The target is the large ribosomal RNA subunit accumulation protein YceD of Candidatus Nitrosacidococcus.

Target sequence: MLAYLPNEISPWQLIKSSSTLEGEILFTNMPRVITDKEVLNKTGSVWADLKFGYDNKGIPIIQGSIRANVYFTCQRCLQPMDTEISSKIALCLVYEDTNIDQYDKLLYEPIACNAIDNLFLWDLIEDELLLSFPIAPKHMQQSNCLSEKISSIRNLNNT

Starting binder sequence: DAYLESRYRFFANRLEKFLNGVAELLKKLKSGEEKSELIELAAKQAIKYIKIMEYIAEKIKKQ

Predicted complex (target, then binder):
């Protein structure tokens, strides 16, 4: 399945048509991810699943999730580690002159977007991915750092 | 323009909520060592919010 997410979308049009966007964005299309020295897998991607529409109260929303596998250097053993990242997206669209303080009680975060404006989806998803990066990536168990990862690296180098 | 400003405020609001949550958790912790560790992790997470907000602010300046 080689579905790629578009970079530029018209969120109000997608909401009015109750559209779904599902697909991947390559790390090479994410300038802050591709230049991050901590990210080891420059050929990776993020998968996103976004639903556009109105909730049961008529609020215009974008809901979904992102997930990615990002390789970082373990801060304990200094070997590569595969990190599965997932995050939720829950946004509501507001017009630019809306008082967003009244939206503190909603399940969604408000974002201003006029009816004819476009939203740059790749930057939005890149923001969420970067925010979800682990602070100090470490293997969950020390035994996974020392014995198993050393053996795996030796086997890769011999093949 | 209003879109980028709302994204900036979006991450600023998330940072504020995160820091308030850290402050509440600090009140519940009894060990000074646990408090110090939480403060270090919270600072590193806050820097990630600030870097995203800085990136958005730079895009606003280019308009």
């Amino acid at each position: 399945m080689l579905a790629y997410l578009p970079n530029e979308i018209s969120p109000w049009q997608l909401i009015k048509s109750s559209s779904t966007l599902e697909g991947e964005i390559l790390f090479t299309n994410m300038p802050r991810v591709i230049t991050d020295k901590e990210v080891l897998n420059k050929t990776g991607s993020v998968w996103a699943d976004l639903k556009f529409g109105y909730d049961n109260k008529g609020i215009p929303i974008i809901q979904g999730s992102i997930r990615a596998n990002v390789y970082f250097t373990c801060q304990r053993c200094l070997q590569p580690m595969d990190t599965e990242i997932s995050s939720k997206i829950a946004l509501c669209l507001v017009y630019e002159d809306t008082n967003i303080d009244q939206y503190d009680k909603l399940l969604y975060e408000p974002i201003a977007c006029n009816a004819i404006d476009n939203l740059f989806l790749w930057d939005l998803i890149e923001d969420e991915l970067l925010l979800s990066f682990p602070i100090a990536p470490k293997h969950m168990q020390q035994s996974n750092c020392l014995s198993e990862k050393i053996s795996s690296i030796r086997n890769l180098n011999n093949t | 323009d209003a879109y980028l400003e709302s994204r900036y405020r979006f991450f600023a609001n998330r940072l504020e909520k995160f820091l308030n949550g850290v402050a509440e958790l600090l009140k519940k912790l009894k060990s000074g060592e646990e408090k110090s560790e939480l403060i270090e992790l919270a600072a590193k997470q806050a820097i990630k919010y600030i870097k995203i907000m800085e990136y958005i602010a730079e895009k606003i300046k280019k308009q």

All structures and binding changes described here are computational predictions rather than experimental observations.

The binder mutations Y3L+F11Y+R14K+Q45E give a large predicted regression from the starting design, which remains the incumbent. L3 and Y11 keep their predecessors' partners and E45 settles against target I135, but K14 loses arginine's salt bridge to target E128. That loss may matter, although the mutations cannot be judged separately.

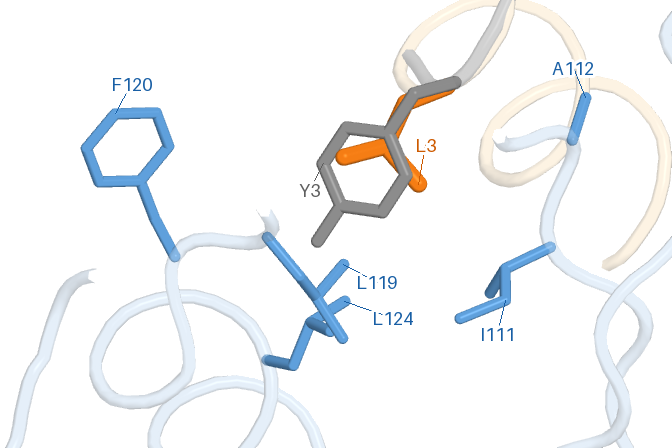
Y3L near target I111 and L119, with the old side chain gray, the new one orange and target residues blue. Throughout, dashed lines are the polar contacts of just the one model drawn; some don't hold up in repeat predictions, and the text doesn't count them.

Carrying R7L+Q45E, the modelled complex appears less stable than the incumbent. R7, in the binder's first helix, forms a salt bridge with target D127, whereas leucine only grazes that region. E45 again meets target I135. The lost charge pair is a plausible cause, but Q45E may contribute.

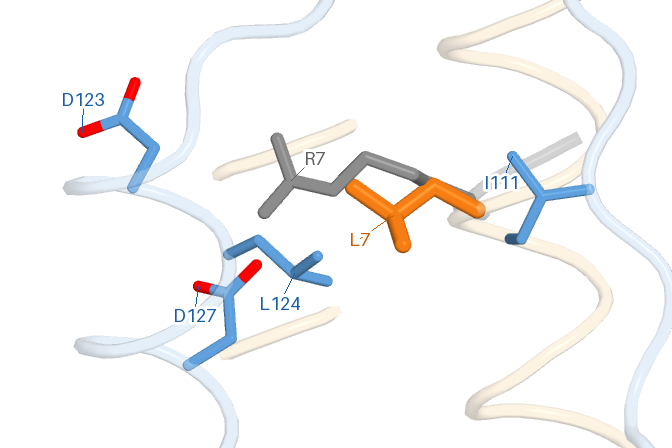
R7L near target I111, L124 and D127.

Relative to the incumbent, Y3W+Y55F is predicted to disfavor complex formation. W3 keeps target L119 and makes a backbone hydrogen bond with A112, but leaves I111. F55 still lies against target R32 yet lacks the hydroxyl that bonded to D123. Either loss could be responsible.

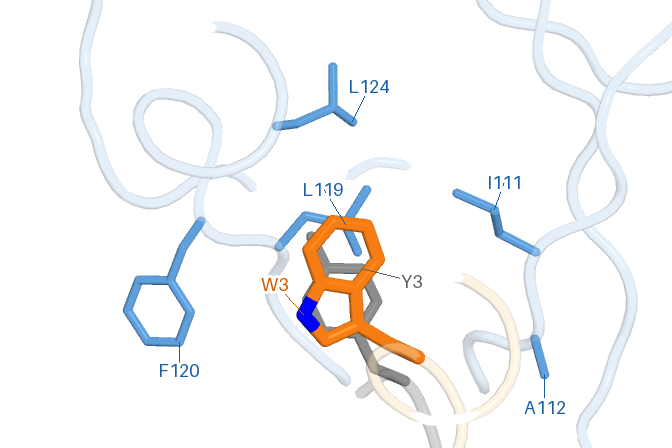
Y3W near target I111, A112 and L119.

With A2V+K59Q, the computed interaction is reinforced, and this design becomes the incumbent. Near the binder's N-terminus, valine exchanges alanine's contact with target E96 for A112 and N114. In the second helix, Q59 gives up a salt bridge to target D123, which suggests that this charge pair is dispensable.

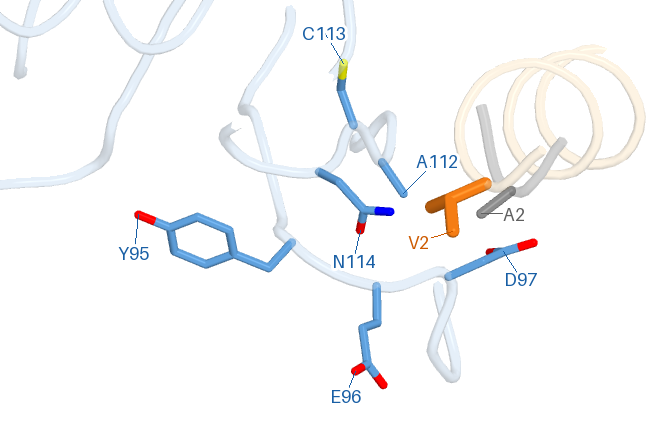
A2V near target E96, A112 and N114.

The predicted effect of Y3F+K48L on binding is strongly unfavorable. In the incumbent, Y3 rests against target I111 and L119, and K48 hydrogen-bonds to the backbone of target F133. Both mutations remove polar groups, but the variant cannot be placed reliably on the target, so its contacts offer no explanation.

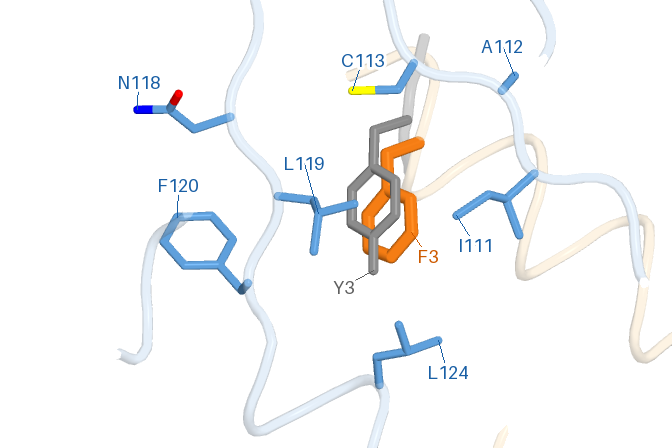
Y3F near target I111, L119 and F120.

The reversion V2A is a predicted regression from the incumbent. Alanine returns to target E96 in place of A112 and N114, and the binder shifts, with K17 replacing R14 as the salt-bridge partner of target E109. Valine's larger surface seems useful in this background.

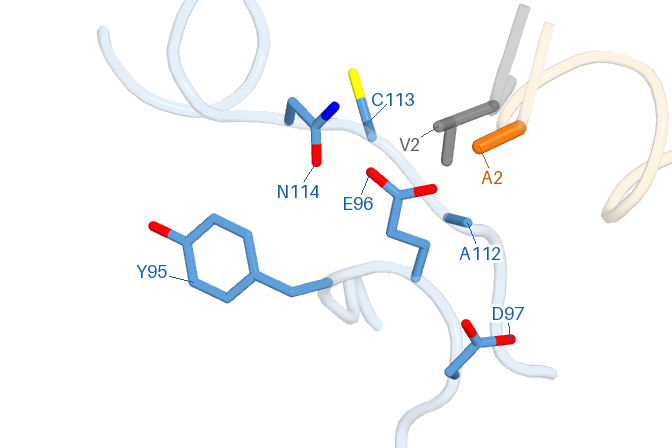
V2A near target E96, A112 and N114.

Carrying E37R, the complex is predicted to be less stable than the incumbent. E37, in the second helix, has no persistent partner, whereas arginine brings a positive charge close to target K138. Repulsion is a likely explanation, and binder L41 also loses its contact with target I135.

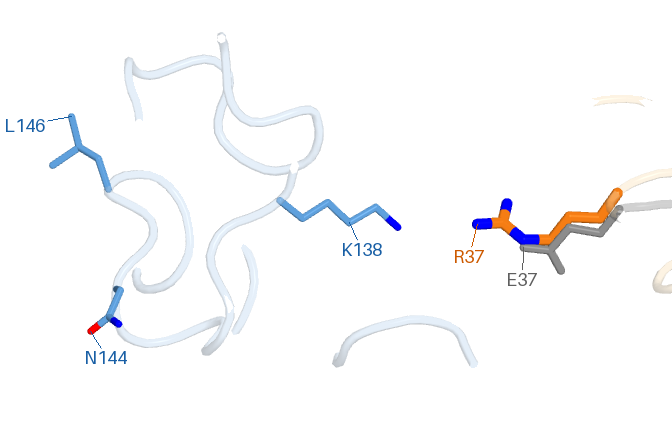
E37R near target K138, N144 and L146.

Relative to the incumbent, F10I seems to favor complex formation in the model and is carried forward. Isoleucine stays against target E109 while relinquishing L91, and binder S6 and R7 gain contacts with target I111 and L124, respectively. The smaller side chain may let the first helix sit more closely on this hydrophobic patch.

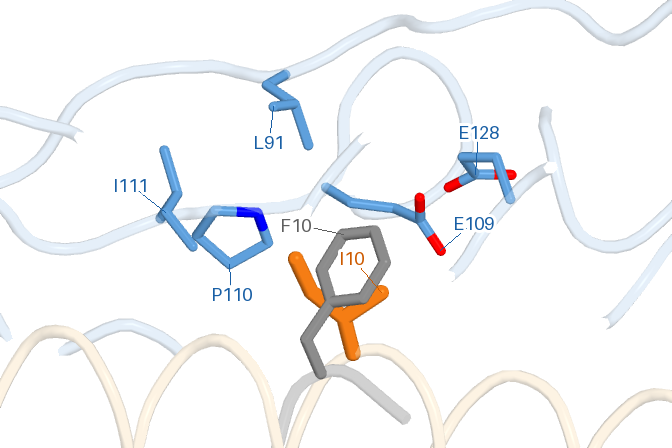
F10I near target L91, E109 and I111.

With R7H, the predicted interaction is severely undermined. Histidine still touches target L124 and hydrogen-bonds to D127, but the salt bridge and the I111 contact disappear. As with leucine earlier, a shorter, largely neutral residue seems a poor substitute for arginine, even though it relieves the charge clash with target R32.

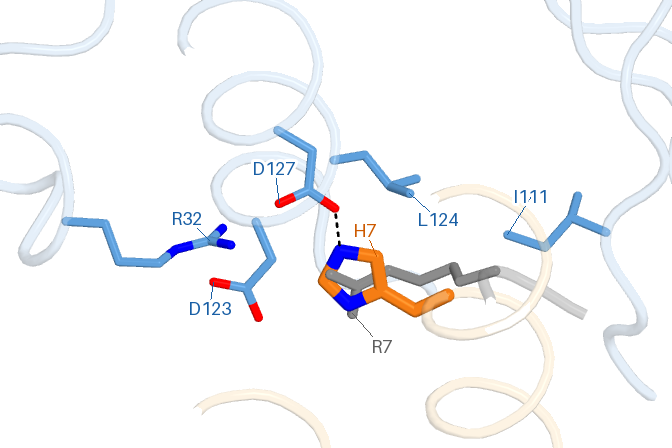
R7H near target R32, I111, L124 and D127.

K48W is judged strongly unfavorable for predicted binding. Tryptophan lies against target L130 and removes a positive charge near R154, but forfeits lysine's hydrogen bond to the F133 backbone. This site appears to prefer a slender, flexible donor to added hydrophobic bulk.

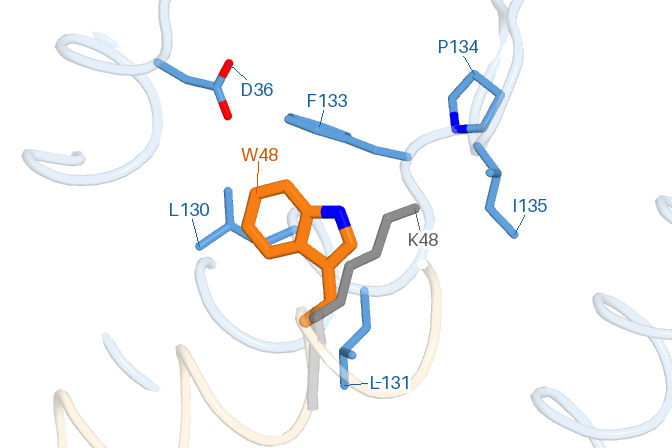
K48W near target L130, L131 and F133.

L41V brings essentially no predicted change from the incumbent, which is retained. The shorter side chain trades target L146 and S147 for I150, while binder K48 regains target L131. These exchanges may roughly balance.

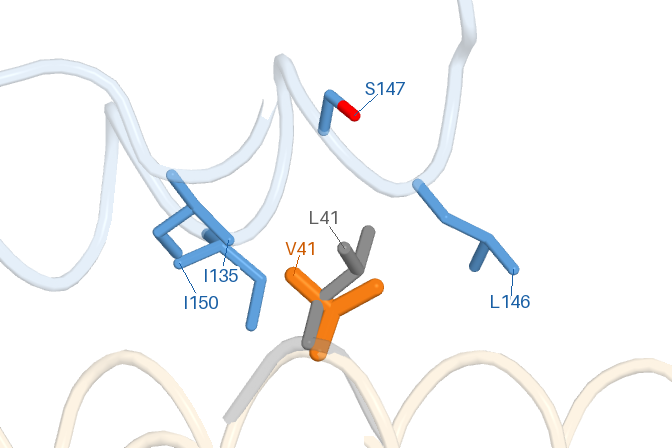
L41V near target L146, S147 and I150.

Carrying R14M+E34K+Q45F+K48R, the modelled complex appears far less stable than the incumbent. Methionine cannot reproduce R14's salt bridges to target E109 and E128, nor phenylalanine Q45's hydrogen bond to target R154. K48R alters the donor to the target's F133 backbone, while E34 has little contact to lose. No dependable bound arrangement emerges, and the cause remains unresolved.

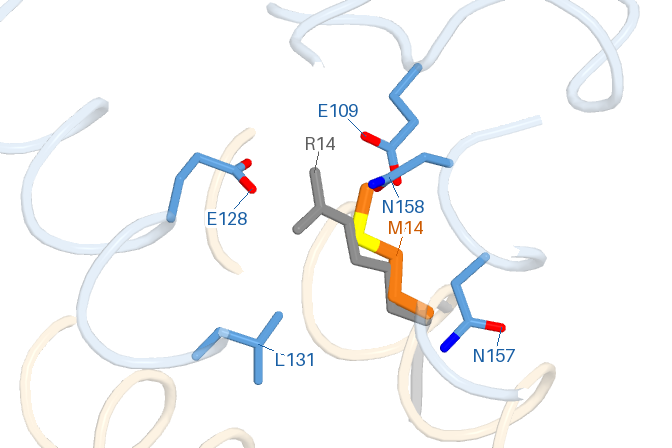
R14M, laid onto the earlier design's pose, near target E109, E128 and N157.

Relative to the incumbent, Y3I leaves predicted complex formation about the same and is not adopted. Isoleucine keeps target I111 and adds C113, while losing L119 and the hydrogen bond to the F120 backbone. Tyrosine thus seems replaceable, so the earlier losses involving position 3 may owe something to their accompanying mutations.

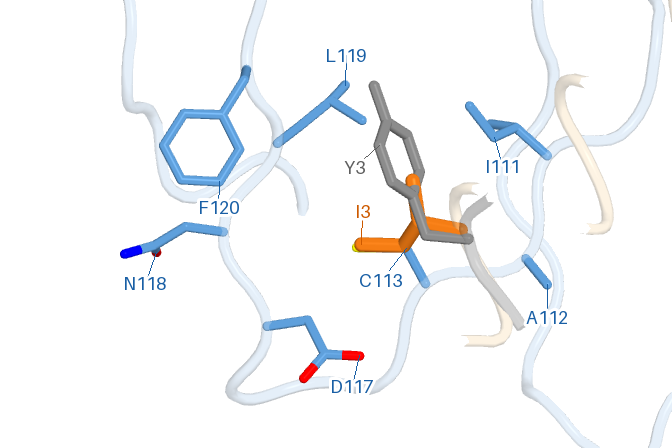
Y3I near target I111, C113, L119 and F120.

With L38A+L41I, the computed interaction is essentially undisturbed, and the incumbent stands. A38 no longer reaches target I150, and I41 moves from target L146 and S147 to I135. Binder K48 gains contact with target L131, so either it compensates or the lost contacts contribute little.

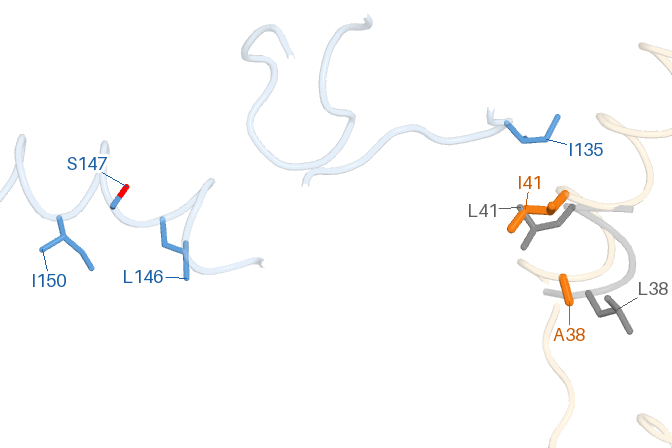
L38A+L41I near target I135, L146, S147 and I150.

The predicted effect of L25H on binding is neutral, and it is set aside. Histidine drops leucine's contact with target K149, and binder F18 and L38 both lose target I150. Together with the preceding designs, this suggests that the target's L146 to I150 stretch is peripheral.

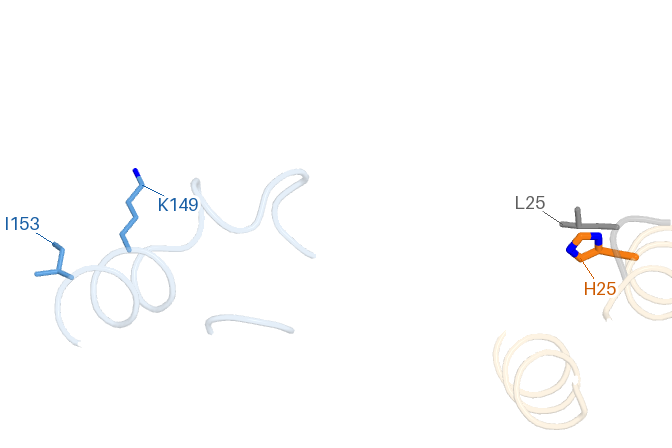
L25H near target K149 and I153.

V2A+F11Y+I52V+Q63S is a predicted improvement and becomes the incumbent. Y11 and V52 both preserve contacts with target D127 and L131, and the tyrosine hydroxyl adds a hydrogen bond to D127. Binder R7 gains a salt bridge to target D123, A2 keeps target E96 but loses A112, and S63 has no lasting partner. The richer polar network may explain the gain, but no mutation can be credited individually: V2A alone scores as a loss, and F11Y also occurs in the first, much poorer design.

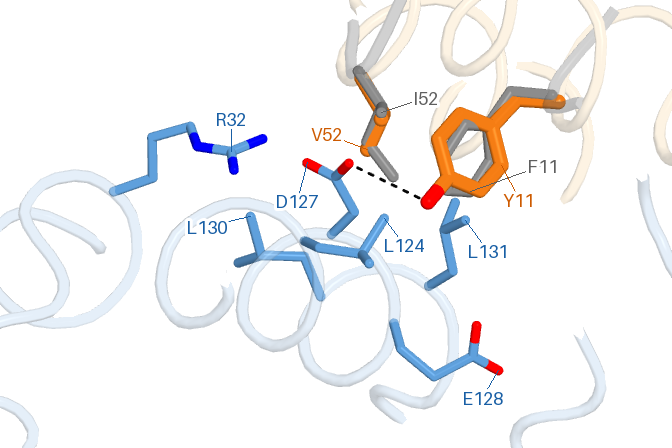
F11Y+I52V near target D127, E128 and L131.

This design is the best overall. It carries F10I+F11Y+I52V+K59Q+Q63S relative to the start and is predicted to bind far better, through a confidently modelled interface.

Final binder sequence: DAYLESRYRIYANRLEKFLNGVAELLKKLKSGEEKSELIELAAKQAIKYIKVMEYIAEQIKKS

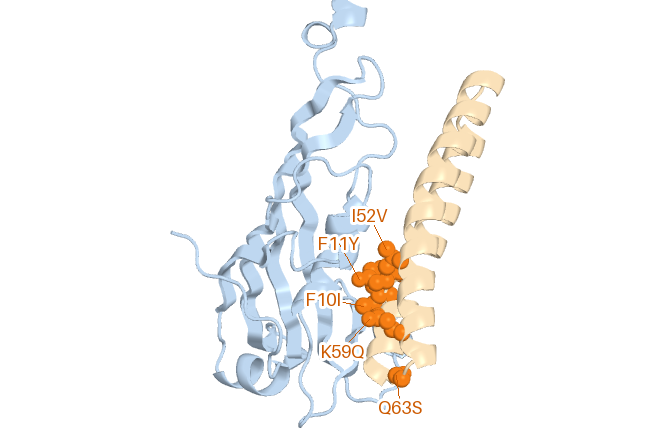
The whole final complex, with the target pale blue, the binder pale orange and side chains that differ from the start as orange spheres.

The predictions favor a binder that meets the target's acidic D123, D127 and E128 with positive charges and hydrogen-bond donors while covering the neighboring I111, L124 and L131. The clearest preferences, each supported by a single mutation, are arginine at binder position 7 for target D127, lysine at 48 for the target's F133 backbone, and isoleucine over phenylalanine at 10. Evidence from combined mutations also supports arginine at 14 for target E109 and E128, tyrosine at 11 for D127, and tyrosine at 55 and glutamine at 59 for D123. Position 3 accepts tyrosine or isoleucine against target I111, and valine at 52 suffices to cover target L131. The preference at position 2 may depend on context, while 25, 38 and 41 tolerate the substitutions tried. The predictions argue against short, neutral residues at 7, aromatic bulk at 48, and a positive charge at 37 beside target K138.